The target is the ferrichrome ABC transporter ATP-binding protein from Actinomycetes, or possibly one domain of it.

Target sequence: MTTTTPAFRIEDLKVKYGSALALNSINAEIPHGVVTGLVGPNGSGKTTLLRTMYGALTPAGGRVLLNGSPLDSLDPREISREISVVVQQSFIPHRMSVLDEVLLGRMPFISDFSPYREEDRKLALDALEAVGMLDKSERRSDELSGGERQRVVIARALAQGSRCILLDEPTNHLDIRYQHEVLELLRDLGRTVVIVLHDLNMAARYCDRIHILSAGRMHSVGAAEQVLLESTIAELYGVNVSRIDHCGKPQFLFTSPTR

Starting minibinder sequence: SVEKELREILEEAKESGDFELLAKKVDELIEKYNLKYDMERLVFRIMYNFQQGAIIGDKREMREIIDKVPELFKKVEEEEKKQ

Modelled complex:
């Protein structure tokens, strides 16, 4: 019997903005090979937690372990080799081809802006194939739909070859069809994914595990059907909610609370 | 010059935090000087690493990138002459 090291272990984590605790004593483990959703109302700390996990924020207390190593023992380049980060909106000059954009994922492995090697190009093309965009490798980035651009951003993360992909609200700027397509892609990648989502219906449908944050604390952890309870959602989000079953997943109907 | 103008664009973006404007100005710079293939690719790589530094909060990396621009341009020009 072997024990698998989690992708992340978060131990008594505290993070401050000035004197205010944004995270207050977070304890969690994030396993490899699954899609983990970070959810919670605005101000719950989900984005703060994600940013601390990739080294952008320094803890006021506690620590984060990445693959068993303290995050503060790794420099930014070492972190970049283990973690790909996808933010809500990327800005790429409209002259950049799809292939050129995906190749940027190889930069953590390139010394002093040296030329890309044959292996880098192969990895970029493999990444494009994995997201269904290989046939558009020579297209310009400004010729793509919003959904296609997001697939290319994910391919760039795949070309980086990191074990973990951390995504901060990667779909909230997309039309509903593309939101589903992107989340289906992420679910089906078979990679370690940590994703901040605002939409509870998307989190319930596409995440294997859900971490609910509230007021800088970890509220609950588990599968959507076990943690996304009507009472929990009503309390944390301040809304009326009815939970239904749709295609084997819990889904939610919301209305504003009555007086 | 291209390198001077790129450094000014990066400094402006570092101060303002407006990376959409950075991307626009980089694209205009490439067109204005009709940069050749290898130099155009270098400029994209510089902009991307600069943006990544901003995302992960690595202000030291952002400063180092700006300061390396003249060296990086010279290196690419020399490699082009070897071909």

Every structure and outcome here comes from computer prediction, and none has been measured.

## Variant 1: positions 19, 41 and 72

Changing the binder's Phe19 to Ile, Arg41 to Lys and Leu72 to Lys is predicted to weaken binding greatly. Position 41, in the third helix, loses its salt bridge to the target's Asp100 and rests against Met96 instead. Position 19 only grazes the target either way. In the fourth helix, Lys72 gains a salt bridge to the target's Asp112, but puts a charge beside Phe113, an aromatic ring that may prefer leucine's greasy surface. The starting sequence remains the working design.

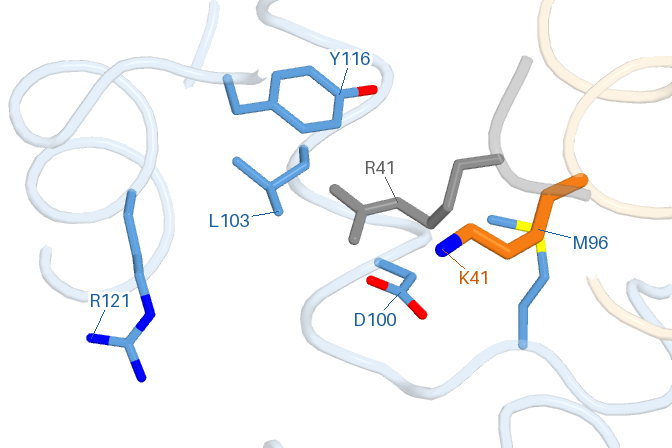
Arg41 to Lys, with the old side chain in gray, the new one in orange, and target residues including Met96, Asp100 and Arg121 in blue. In every panel, a dashed line is a polar contact in that particular model; only those that persist from model to model count as bonds in the text.

## Variant 2: positions 42, 49 and 58

With Leu42 to Gln, Asn49 to Arg and Asp58 to Met, predicted binding is essentially unchanged. Gln42 largely withdraws from the target's Phe113, while Arg49 keeps the contacts with Met107 and Phe113, and Met58 still meets Pro76. Such different side chains finding the same partners suggests that positions 49 and 58 have some latitude. Nothing is carried forward.

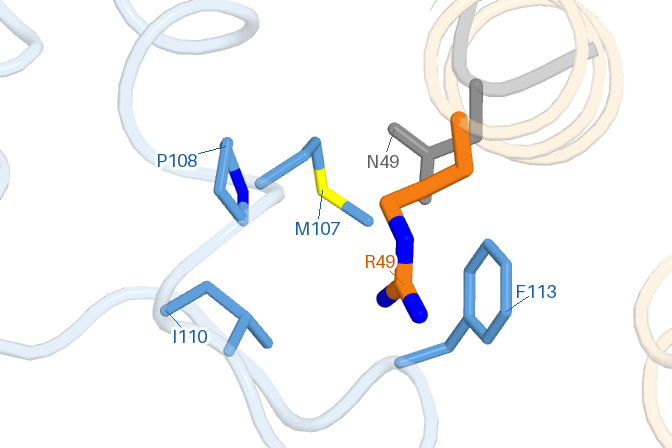
Asn49 to Arg, near the target's Met107, Ile110 and Phe113.

## Variant 3: positions 22, 48 and 72

Leu22 to Phe, Tyr48 to Phe and Leu72 to Gln are together computed to be strongly unfavorable, and are dropped. Phe48 keeps the target's Leu104 and Arg156 as neighbors and adds Phe91 and Gly105, but has no hydroxyl to offer the arginine. Gln72 again places a polar group against the target's Phe113. Position 22 has no lasting target contact in either form, so any cost there may lie in the binder's own packing.

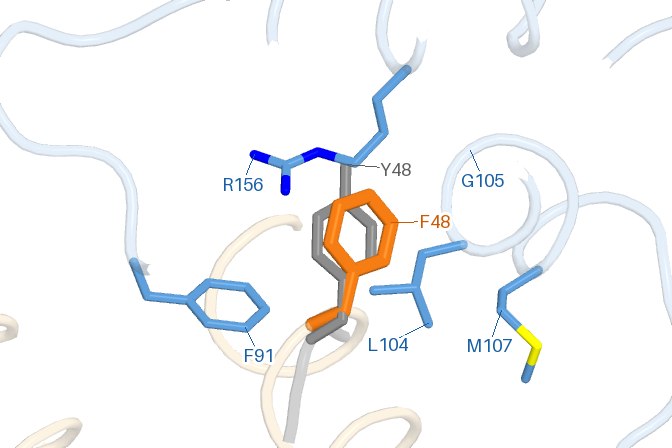
Tyr48 to Phe, among the target's Phe91, Leu104 and Arg156.

## Variant 4: positions 19, 40 and 44

Replacing Phe19 with Met, Glu40 with Met and Phe44 with Tyr is predicted to strengthen binding. Tyr44 keeps an aromatic ring against the target's Pro93 and Met96, reaches Phe91, and hydrogen bonds to the backbone of His94. Met40 trades a salt bridge with the target's Arg95 for packing against Arg95 and Met96, while Met19 has no regular partner.

The binder's Tyr37 also picks up the target's Ser97 and Asp100. A closer fit along this target loop is a plausible explanation, though no single replacement can take the credit. This becomes the working design.

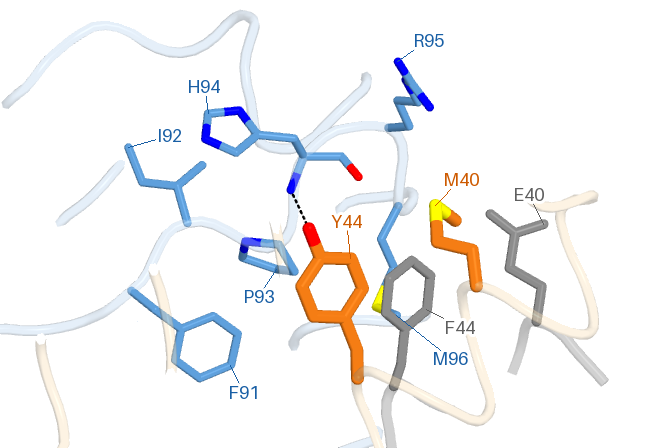
Phe44 to Tyr and Glu40 to Met, beside the target's residues Phe91 through Met96.

## Variant 5: positions 47, 58 and 65

A variant with Met47 to Leu, Asp58 to Tyr and Ile65 to Phe is less likely to bind, by the model. Each keeps its target partner: Phe91 for position 47, Pro76 for position 58 and Phe113 for position 65. The larger rings find no new neighbors, and the contacts do not explain the decline. The working design stays as it is.

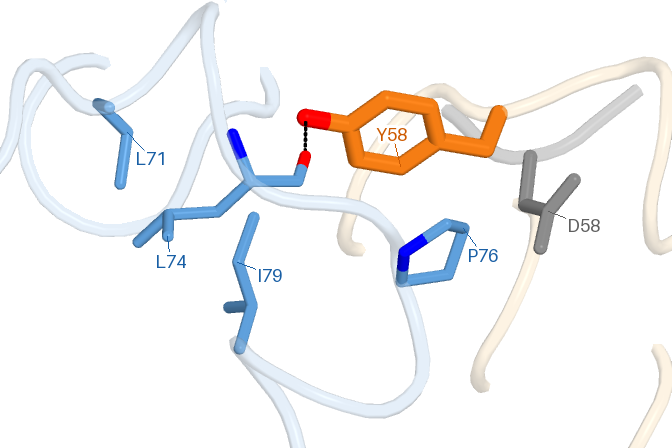
Asp58 to Tyr, near the target's Leu74, Pro76 and Ile79.

## Variant 6: positions 26 and 79

The pairing of Val26 to Ala and Glu79 to Arg is computed to be favorable. Neither position touches the target consistently, before or after, so the effect is probably indirect. In the binder's second helix, Ala23 now meets the target's Phe91 and Asp27 hydrogen bonds to His94, although the binder's Tyr37 loses some contact. A smaller residue at 26 may let that helix settle differently. Both replacements join the working design.

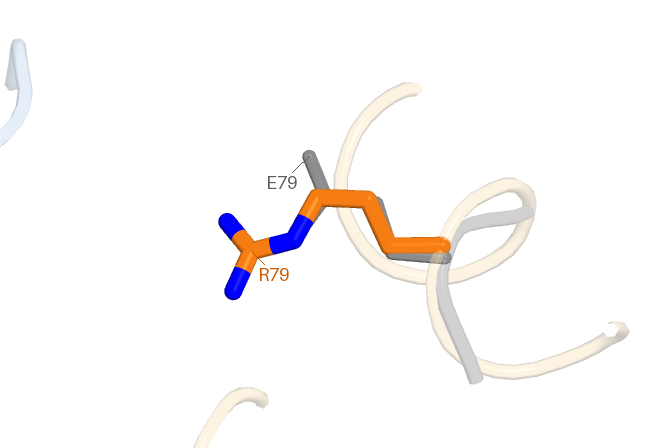
Glu79 to Arg, with no target residue close enough to be drawn.

## Variant 7: positions 27, 41 and 56

Asp27 to Glu, Arg41 to Asn and Ile56 to Tyr leave predicted binding about where it was. Tyr56 leaves the target's Pro76 to lie against Ile79, Ser80 and Val85, hydrogen bonding to Gln160 and the backbone of Ile83. Asn41 gives up the salt bridge to the target's Asp100, and Glu27 bonds to the backbone of His94. Gains and losses may cancel, or each may be small. None is kept.

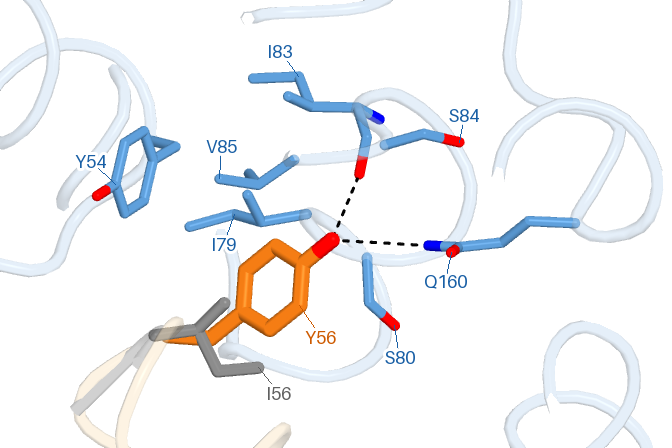
Ile56 to Tyr, beside the target's Ile79, Ser80, Ile83, Val85 and Gln160.

## Variant 8: positions 20, 41 and 51

The model finds little difference with Glu20 to Ile, Arg41 to Ile and Gln51 to Ser. Ile41 touches the target's Met96 and Asp100 without a salt bridge, suggesting that this charge pair is dispensable here. The short Ser51 hardly reaches the target's Phe91, and position 20 stays at the fringe, near Gln89. The working design is unchanged.

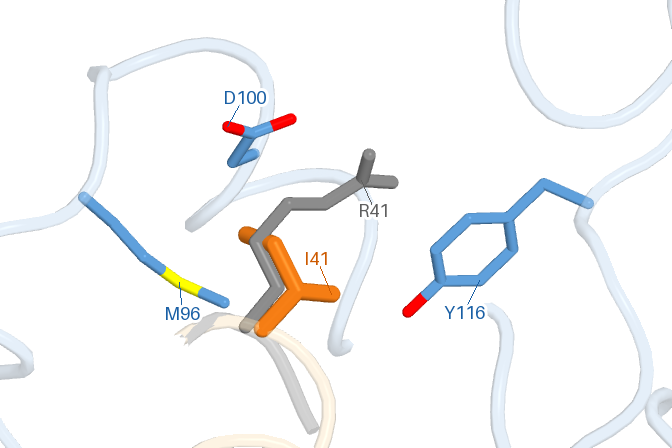
Arg41 to Ile, near the target's Met96, Asp100 and Tyr116.

## Variant 9: positions 41, 49 and 72

Arg41 to Leu, Asn49 to Asp and Leu72 to Tyr are computed to be neutral as a set, and are not adopted. Leu41 behaves much like isoleucine, and Asp49 keeps the target's Phe113 while losing Met107. Tyr72 stays against Phe113 and hydrogen bonds to the target's Asp112. Unlike lysine or glutamine, it offers a broad nonpolar face, which may be why it is tolerated.

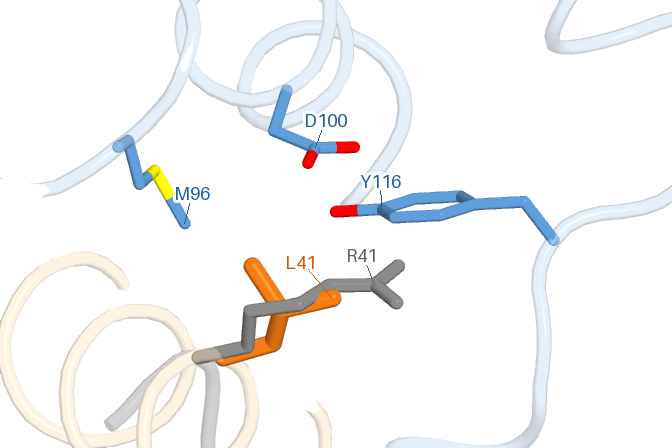
Arg41 to Leu, near the target's Met96, Asp100 and Tyr116.

## Variant 10: positions 55, 56 and 75

Combining Ile55 to Leu, Ile56 to Tyr and Lys75 to Arg makes the design more likely to bind, by the model. Tyr56 repeats its earlier packing and its hydrogen bonds to the target's Ile83 and Gln160. Leu55 keeps the target's Tyr54 and Val85 but lets go of Val87. Where Lys75 had no regular partner, Arg75 forms a salt bridge and a backbone hydrogen bond with the target's Asp112. The binder's Tyr48 also gains a hydrogen bond to the target's Arg156.

Tyr56 brought no net gain in variant 7, so its companions probably matter. All three enter the working design.

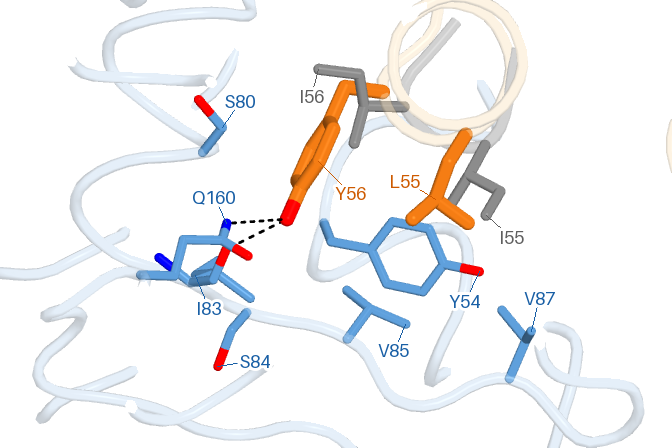
Ile56 to Tyr and Ile55 to Leu, beside the target's Tyr54, Ile83, Val85 and Gln160.

## Variant 11: positions 37, 49 and 71

Predicted binding holds steady with Tyr37 to His, Asn49 to His and Glu71 to Ile. His37 loses tyrosine's hydrogen bonds to the target's Ser97 and Asp100, while His49 adds contact with Met107. Ile71 removes a negative charge from near the target's Asp112, which could offset the lost bonds. The variant is set aside.

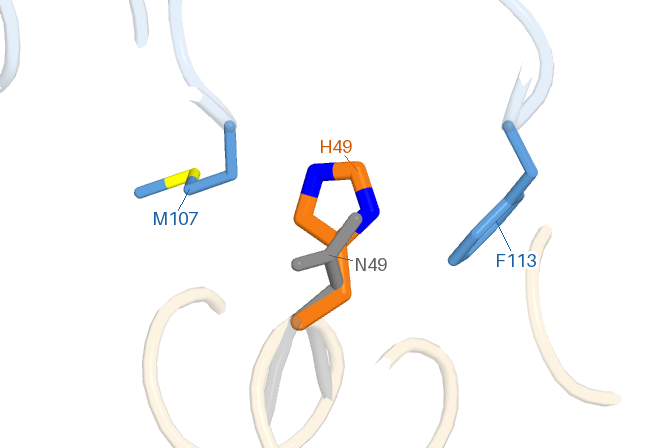
Asn49 to His, next to the target's Met107 and Phe113.

## Variant 12: positions 22, 37 and 46

Leu22 to Phe, Tyr37 to His and Ile46 to Trp are predicted to weaken binding sharply. His37 again loses its hydrogen bonds, but that was tolerated in variant 11, making the other two likelier causes. Trp46 spreads over the target's Asp112 and Phe113, and the binder's neighboring Arg45 loses its hold on Phe113 and its hydrogen bond to Tyr116, perhaps through crowding. Phe22, away from the target, also appeared in the steep decline of variant 3. None is retained.

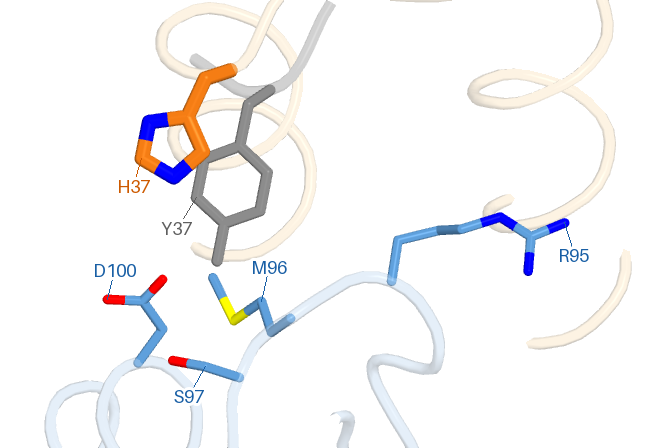
Tyr37 to His, near the target's Arg95, Met96, Ser97 and Asp100.

## Variant 13: positions 46, 51 and 72

The set of Ile46 to Leu, Gln51 to Leu and Leu72 to Lys is computed to be unfavorable. Leu46 and Lys72 still touch the target's Phe113, and Leu51 still touches Phe91. However, the binder's Arg45 loses its hydrogen bonds to the backbone of the target's Phe113 and Ser114, and the bond from Tyr48 to the target's Arg156 disappears. The fit around Phe113 seems sensitive to side-chain shape and polarity. The working design stands.

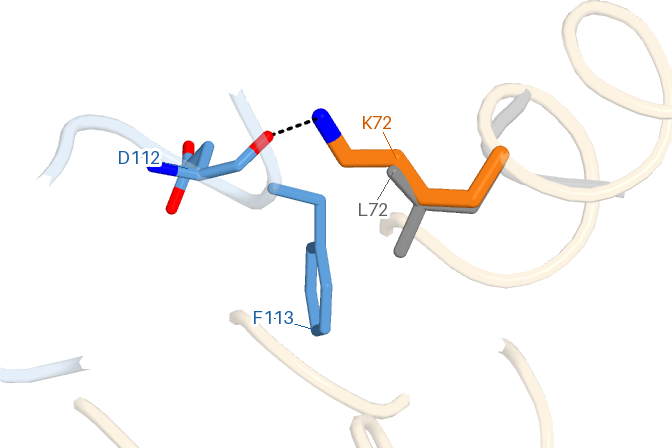
Leu72 to Lys, beside the target's Asp112 and Phe113.

## Variant 14: positions 27 and 45

With Asp27 to Asn and Arg45 to Met, the binder is less likely to bind, by the model. Met45 fills a similar space against the target's Leu104, Phe113 and Tyr116, but cannot supply arginine's hydrogen bonds to Tyr116 and the backbone of Phe113 and Ser114. Asn27 switches its hydrogen bond from the target's His94 to the backbone of Ile92. Either could account for the decline, and neither is kept.

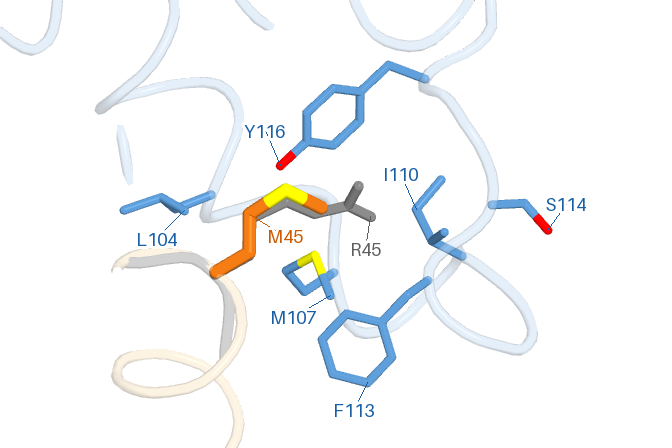
Arg45 to Met, among the target's Leu104, Phe113, Ser114 and Tyr116.

## What this target wants

The best design carries the replacements from variants 4, 6 and 10. It is predicted to bind much more strongly than the start, and the model is confident in its interface.

Final sequence: SVEKELREILEEAKESGDMELLAKKADELIEKYNLKYDMMRLVYRIMYNFQQGALYGDKREMREIIDKVPELFKRVEEREKKQ

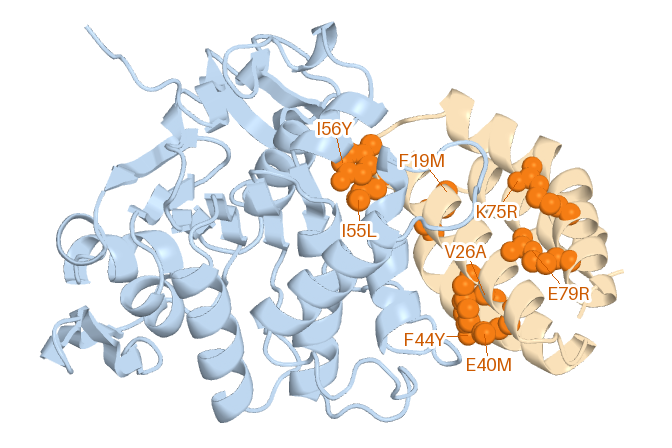
The final complex, with the target in pale blue, the binder in pale orange and the side chains that differ from the start as orange spheres.

Replacements always came in groups, so preferences at single positions are inferences. The predictions favor an interface built on the binder's third helix, with tyrosines that both pack and hydrogen bond: Tyr44 on the target's loop from Phe91 to Met96, Tyr48 by Leu104 and Arg156, and Tyr56 by Val85 and Gln160. Nonpolar Met40 and Leu55 flank them, and an acidic residue at 27 meets the target's His94.

Around the target's Phe113, the predictions favor arginine at 45 for backbone hydrogen bonds, isoleucine at 46, leucine or tyrosine at 72, and arginine at 75 to pair with the target's Asp112. Positions 41 and 49 accept varied side chains, and Ala26 with Arg79 appears to help from outside the interface.

The choices to avoid, as far as the predictions show, are lysine or glutamine at 72, added bulk at 22 or 46, and anything that strips the hydrogen bonds from Arg45.